User: The target is a GIY-YIG nuclease family protein from Pseudomonas.

Target sequence: MIDQSLLSGIASHFNRLAKQIEKLTFESEMKASIPFSAIHKNCLEEHMKELQAWVKSSPTRTSYIYRISTEDSTSCKQFYDAFSHAKSTKHEERAYARIHKESNIFYVGSSSSLMSRFKQHLGMGHKDTYAMHINRWLPDIEGELQIQVWRFSADVPAEVIQAVEDGLWTESNPMFGRKGAR

Starting minibinder: NEEEYRELLEEAARKVREQNPTEEQFKQLFVDAIFELPKDMLDPEELRRLIDEAYDKGLAEFRAQQAQ

The two are predicted to dock like this:
Amino acid sequence: MIDQSLLSGIASHFNRLAKQIEKLTFESEMKASIPFSAIHKNCLEEHMKELQAWVKSSPTRTSYIYRISTEDSTSCKQFYDAFSHAKSTKHEERAYARIHKESNIFYVGSSSSLMSRFKQHLGMGHKDTYAMHINRWLPDIEGELQIQVWRFSADVPAEVIQAVEDGLWTESNPMFGRKGAR
Amino acid sequence: NEEEYRELLEEAARKVREQNPTEEQFKQLFVDAIFELPKDMLDPEELRRLIDEAYDKGLAEFRAQQAQ
Repeated sequence: MIDQSLLSGIASHFNRLAKQIEKLTFESEMKASIPFSAIHKNCLEEHMKELQAWVKSSPTRTSYIYRISTEDSTSCKQFYDAFSHAKSTKHEERAYARIHKESNIFYVGSSSSLMSRFKQHLGMGHKDTYAMHINRWLPDIEGELQIQVWRFSADVPAEVIQAVEDGLWTESNPMFGRKGAR
Repeated sequence: NEEEYRELLEEAARKVREQNPTEEQFKQLFVDAIFELPKDMLDPEELRRLIDEAYDKGLAEFRAQQAQ
């Protein structure tokens, strides 16, 4: 039933959520860079080592919001075309993320299992996991993935994390993935 | 070399199953275990193929274990 009591309750909820977001701080942030050559050669360990150590330094119930991008926009069409082809042909029967407009921002998401999620995005995970599966389609060109991660306290409610992720998604206009993707 | 890598993948899957995970946790733990395996045993294309095969086999065995 949609009545004024329901609508007032919904409005009150959003007001509380807005106040939680205004007061929100992240505990720490981390940046990493992965050369495309490392993805093609499967030589990822050195490039993910510092990020993995940073993740391990936190409680297991920590929430992460992340953004994956490239350094510049000059190759966006090549990435778009390669991903679009892989997705439309269901290359290797993989569940490819949604595709949008060309952007130097690849993906915005959140996870409590960050390192596993990144490996899934890189194409090392199971075919039925919705992800970018980057090593299955990435063109043989020079460049790097840029990874930025924000770590939030385990005390932050999941709803607040989701609202912040949705805002970052909207602001970033990523080429891949849906709003609210985990 | 291929058979040796396949044996490493099977052992990794077994160790993950022994942790009594959910199916989603199995996928996460297995990709982490695979990431830790030696990278120079095969070329990248062969590695991707074997990893895909091991995932299918490992999930099938995991699901069979859950059915008992």

All structures and outcomes here are predicted rather than measured, and real binding may differ. What does the binder substitution R48→F do in the first trial?

Reply: Predicted binding is improved. Binder R48, on helix 3, lies against target R136, bringing like charges together. Phenylalanine keeps that contact and also reaches target N42, M124 and N135, so relief of repulsion and broader packing probably both help. F48 enters the parent sequence, the best design so far.

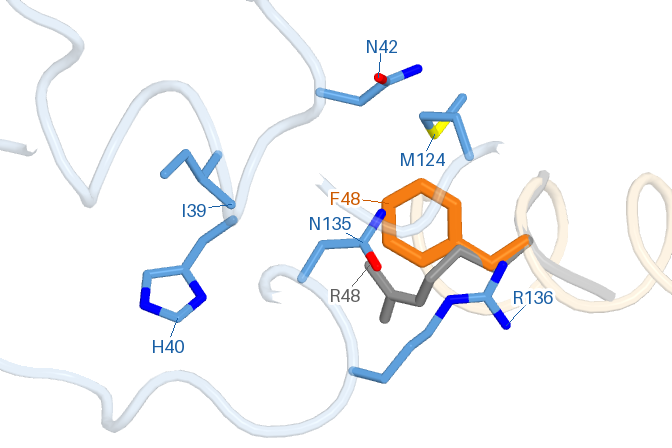
R48→F, with the old side chain gray, the new one orange, and target residues including N42, M124, N135 and R136 blue. These views use one predicted model apiece and draw its polar contacts as dashes; only those that persist from model to model count as bonds in the text.

User: What about D52→N with Y55→S?

Reply: Predicted binding is essentially unchanged, so the parent sequence stays. On helix 3, binder D52 forms salt bridges with target R94 and R136 but sits near the like-charged target E92. Asparagine hydrogen-bonds to both arginines instead. Binder S55 keeps the tyrosine's contact with target H126 but loses target G125.

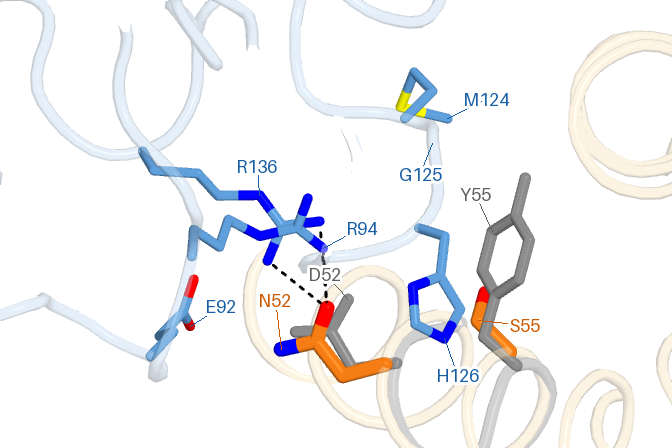
D52→N and Y55→S beside target R94, H126 and R136.

User: How does F35→H fare?

Reply: It underperforms heavily in silico. Binder F35, on helix 2, nestles against target L44, M48, K119 and M124, and histidine retains only K119. This largely nonpolar patch probably suits a smaller, more polar ring poorly.

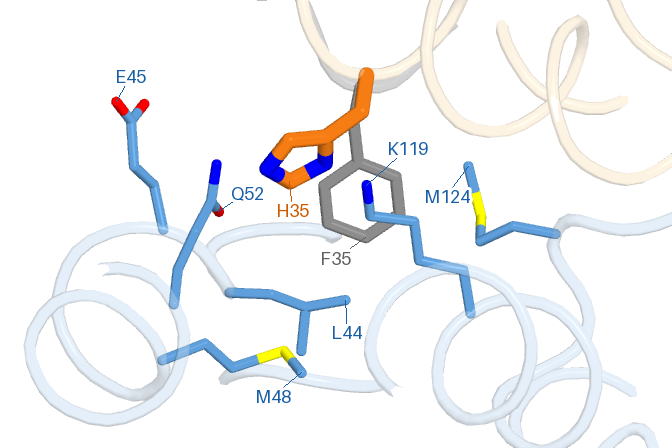
F35→H among target L44, M48, K119 and M124.

User: And D52→M with Y55→F?

Reply: Predicted binding is greatly reduced, and the binder can no longer be placed reliably. Methionine cannot form salt bridges with target R94 and R136, and phenylalanine lacks the tyrosine's hydroxyl. Leaving the arginines without a polar partner is a plausible cause, but the substitutions are not separated.

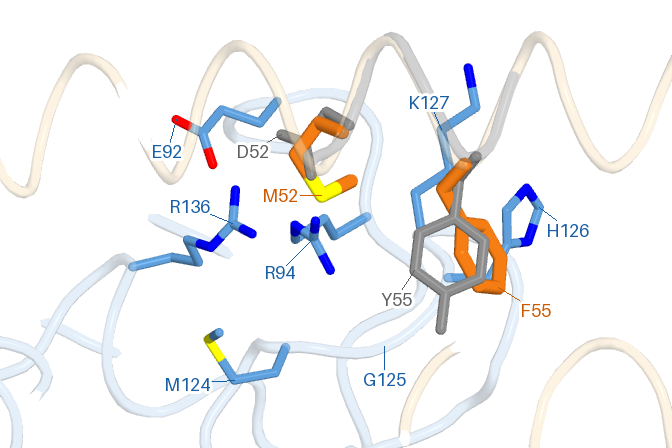
D52→M and Y55→F overlaid on the parent's pose, near target R94, H126 and R136.

User: What happens with K39→N and D52→Q?

Reply: The variant falls far behind the parent sequence in silico, with no dependable pose. It gives up the charges behind the salt bridges from binder loop residue K39 to target E45 and from binder D52 to the target arginines. Either loss could matter.

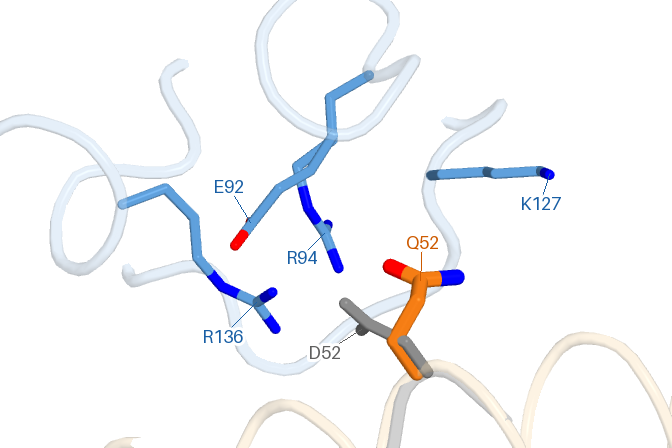
D52→Q overlaid on the parent's pose, near target E92, R94 and R136.

User: How about D32→P with D52→G?

Reply: Predicted binding drops steeply, and the docking is uncertain. In the parent sequence, D32 on helix 2 hydrogen-bonds to target S116 and forms a salt bridge with target K119. This trial removes both binder aspartates, and proline and glycine may also destabilize their helices.

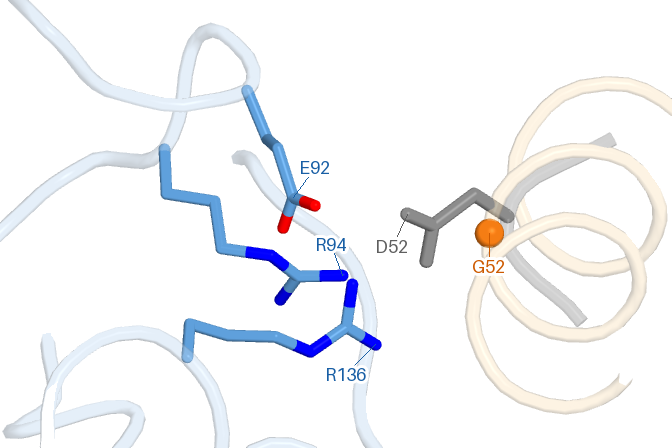
D52→G overlaid on the parent's pose, near target E92, R94 and R136.

User: What do F35→Q and L47→F do together?

Reply: They underperform by a wide margin in silico. Binder Q35 hydrogen-bonds to target Q52 and K119 but abandons target L44, M48 and M124. On helix 3, binder F47 rests against target N42 and M124, where leucine only grazed N42. The new contacts apparently cannot replace the packing of binder F35.

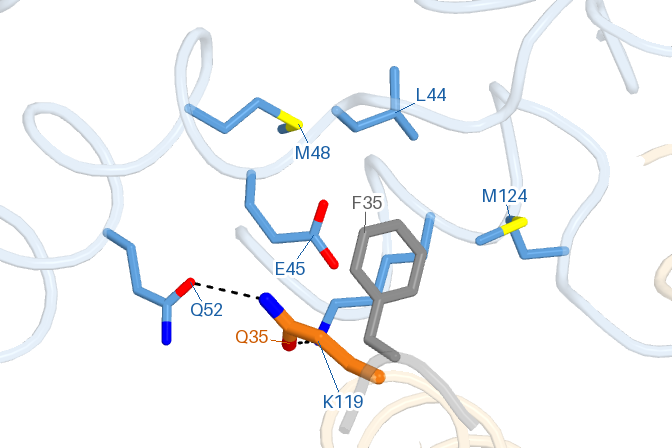
F35→Q with target L44, M48, Q52 and K119.

User: And F48→D?

Reply: Predicted binding is sharply reduced, and no trustworthy pose emerges. Aspartate could in principle attract target R136, but it sacrifices the ring that covers target N42, M124, N135 and R136. This suggests that packing matters more here than an opposite charge.

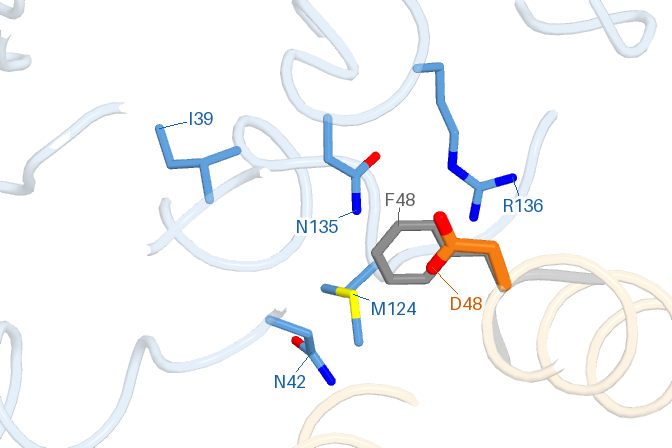
F48→D overlaid on the parent's pose, near target N42, N135 and R136.

User: What comes of V31→L with F35→Y?

Reply: The pair strongly underperforms in silico, leaving the binder's placement unresolved. Binder V31, on helix 2, fits against target S116, K119, M124 and G125, next to binder F35. Both replacements are larger, and tyrosine adds a polar hydroxyl, so crowding or a buried polar group may be responsible.

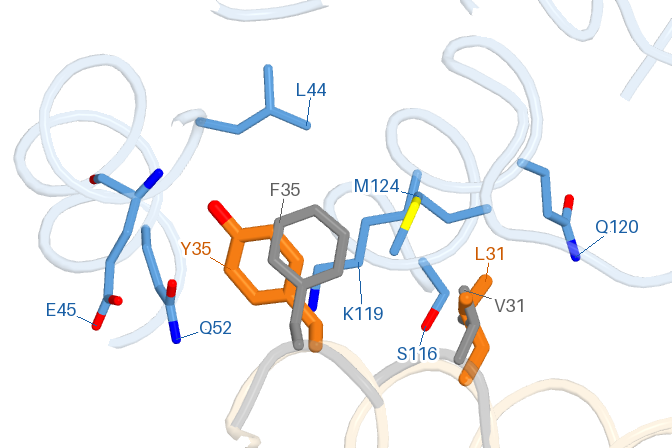
V31→L and F35→Y near target L44, S116, K119 and M124.

User: What about K27→L with L47→Q?

Reply: This variant outperforms in silico and becomes the parent sequence. Binder L27, on helix 2, touches target H126 as lysine did, without the charge. Binder Q47 turns a marginal contact with target N42 into a hydrogen bond. Elsewhere, binder Y55 gains a hydrogen bond to the backbone of target M124. Neither substitution can be credited alone.

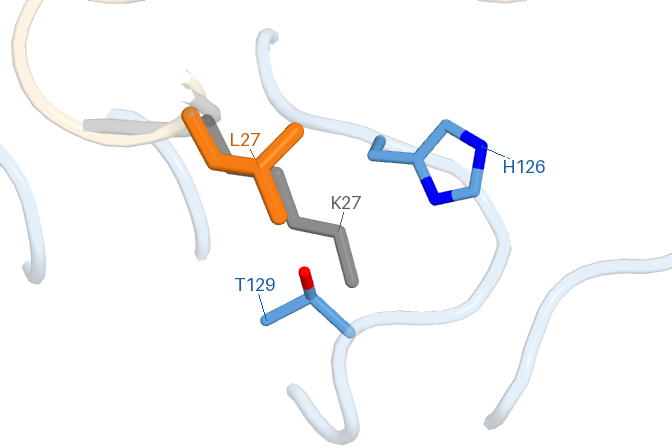
K27→L beside target H126 and T129.

User: How do M41→G and D43→S fare?

Reply: Predicted binding is improved, and both join the parent sequence. Neither binder loop position contacts the target consistently, before or after, so direct contacts do not explain the gain. The loop may settle differently: binder K39 trades its packing against target E45 for a hydrogen bond to the backbone of target N42, and target M124 meets binder I51 instead of binder F48.

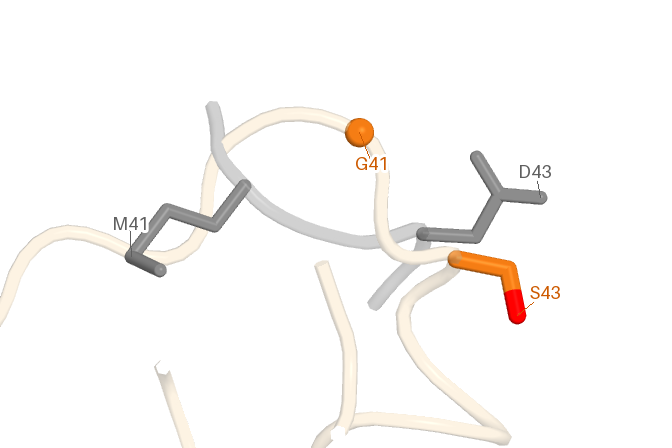
M41→G and D43→S, with no target residue near enough to draw.

User: What does D52→N do by itself?

Reply: It greatly reduces predicted binding, and the pose becomes unreliable. Losing the salt bridges to target R94 and R136 may contribute, yet the same substitution is tolerated alongside Y55→S in an earlier parent sequence. Its cost seems to depend on the rest of the binder, in a way the contacts do not explain.

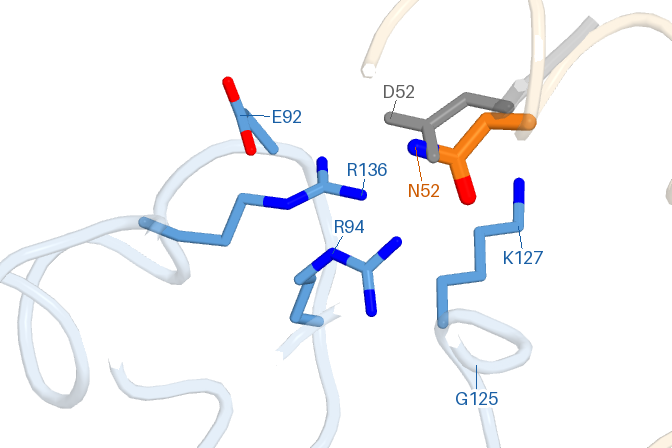
D52→N overlaid on the parent's pose, near target E92, R94 and R136.

User: And E36→K with D52→Q?

Reply: In silico it underperforms severely, with no credible docking. Binder loop residue E36 only brushes target E45 and Q52, whereas binder D52 pairs with the target arginines. That makes D52→Q the likelier cause, though the charge reversal could also matter.

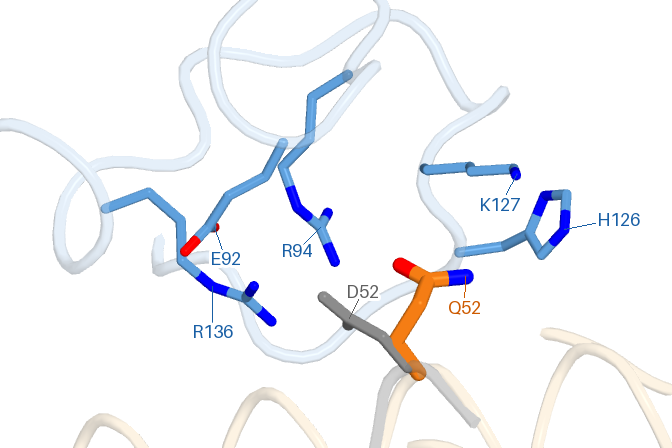
D52→Q overlaid on the parent's pose, near target R94, K127 and R136.

User: What is the effect of K39→F with F48→R?

Reply: Predicted binding is much reduced. Binder F39 loses the hydrogen bond to the backbone of target N42 and only skims target M124. Binder R48 loses target N42 and N135 and puts a positive charge back beside target R136, consistent with the first trial.

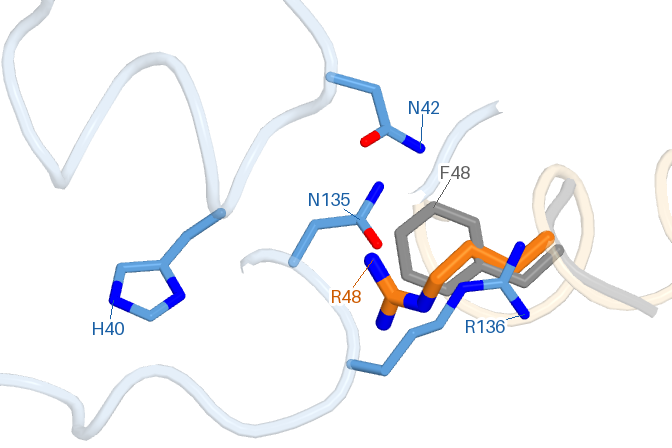
F48→R near target H40, N42, N135 and R136.

User: How about V31→I with K39→I?

Reply: Predicted binding is reduced, though less drastically. Binder I31 keeps the valine's contacts and adds target Q120 and G125, while binder I39 loses its hold on target N42. The missing hydrogen bond or the extra bulk at binder position 31 could be the cost.

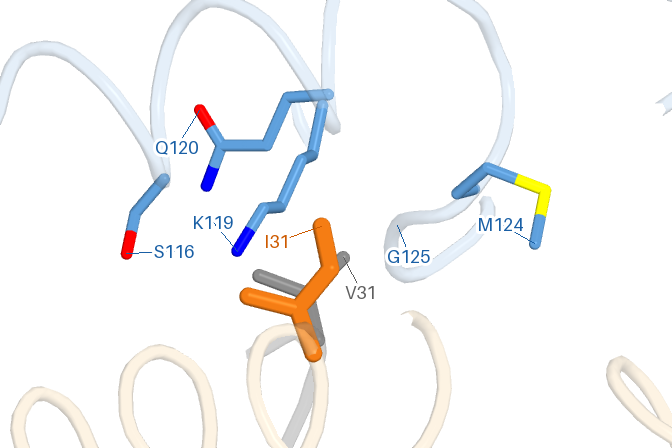
V31→I among target S116, K119, Q120, M124 and G125.

User: What do D32→H and F35→E do?

Reply: The result is a large reduction in predicted binding. Binder H32 hydrogen-bonds to target K119 but loses the salt bridge and the bond to target S116. Binder E35 packs against only target K119, leaving target L44, E45, M48 and M124. A carboxylate is probably a poor match for that mostly nonpolar surface.

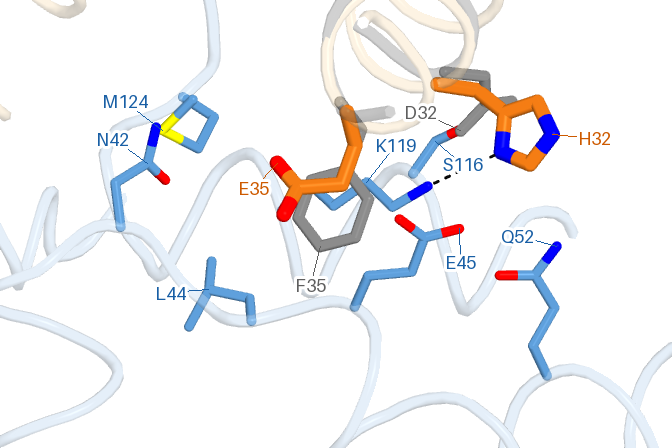
D32→H and F35→E near target L44, E45, S116 and K119.

User: And L59→M?

Reply: Predicted binding stays about level, and the parent sequence keeps L59. Both side chains lean on target H126 from helix 3, which suggests that either nonpolar residue serves.

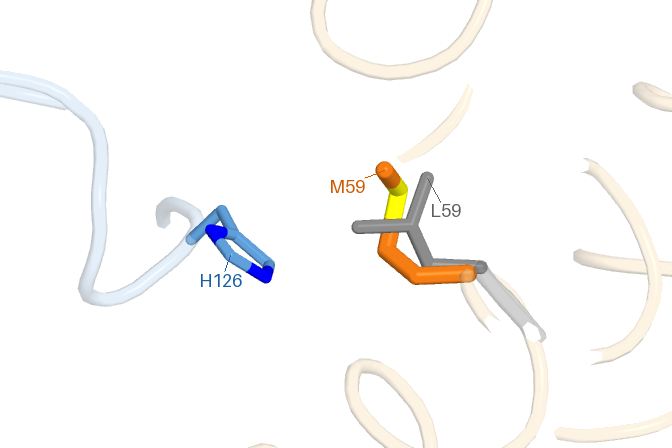
L59→M beside target H126.

User: What happens with D32→Y and Q47→L?

Reply: The variant underperforms substantially in silico. Binder Y32 hydrogen-bonds to target Q52 in place of the aspartate's links to target S116 and K119. Binder L47 cannot hydrogen-bond to target N42, and binder I51 loses target M124. Both substitutions remove polar interactions, so both may contribute.

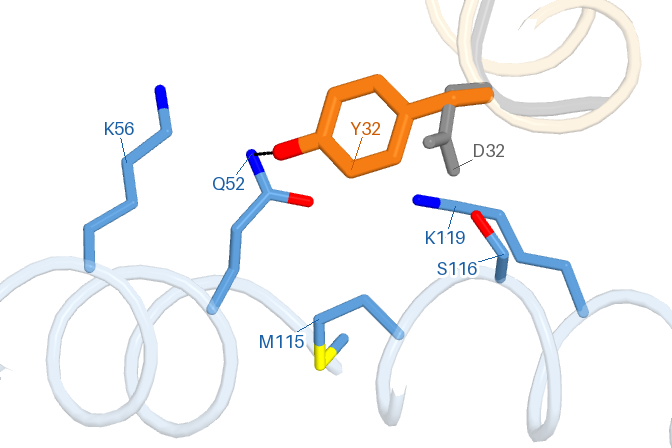
D32→Y near target Q52, S116 and K119.

User: Which design is best overall, and what does this target want from a binder?

Reply: The best carries K27→L, M41→G, D43→S, L47→Q and R48→F. It far outperforms the start in silico, with a confidently predicted interface.

Its sequence: NEEEYRELLEEAARKVREQNPTEEQFLQLFVDAIFELPKDGLSPEEQFRLIDEAYDKGLAEFRAQQAQ

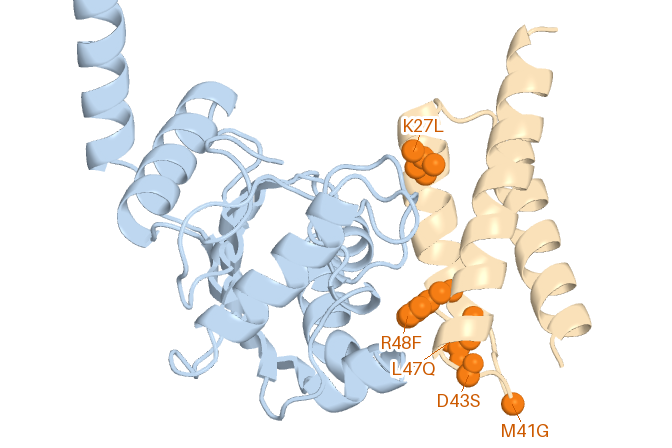
The final complex, with the target pale blue, the binder pale orange, and side chains that differ from the start as orange spheres.

The predictions favor phenylalanine at binder position 35, against target L44, M48 and M124, and at position 48, against target N42, N135 and R136. They also favor aspartate at binder position 32, facing target S116 and K119, and at 52, facing target R94 and R136, although position 32 is only varied alongside other changes.

Around these, paired trials support a compact binder V31, binder K39 and Q47 as hydrogen-bond partners for target N42, and G41 with S43 in the binder's loop. Binder L27, Y55 and L59 gather around target H126, with methionine tolerated at 59.

The predictions disfavor polar replacements for binder F35, either charge at binder position 48 and, in most settings, removing the charge of binder D52. Variants that enlarge binder V31 or replace binder D32 or K39 also lose predicted binding, though none isolates that change.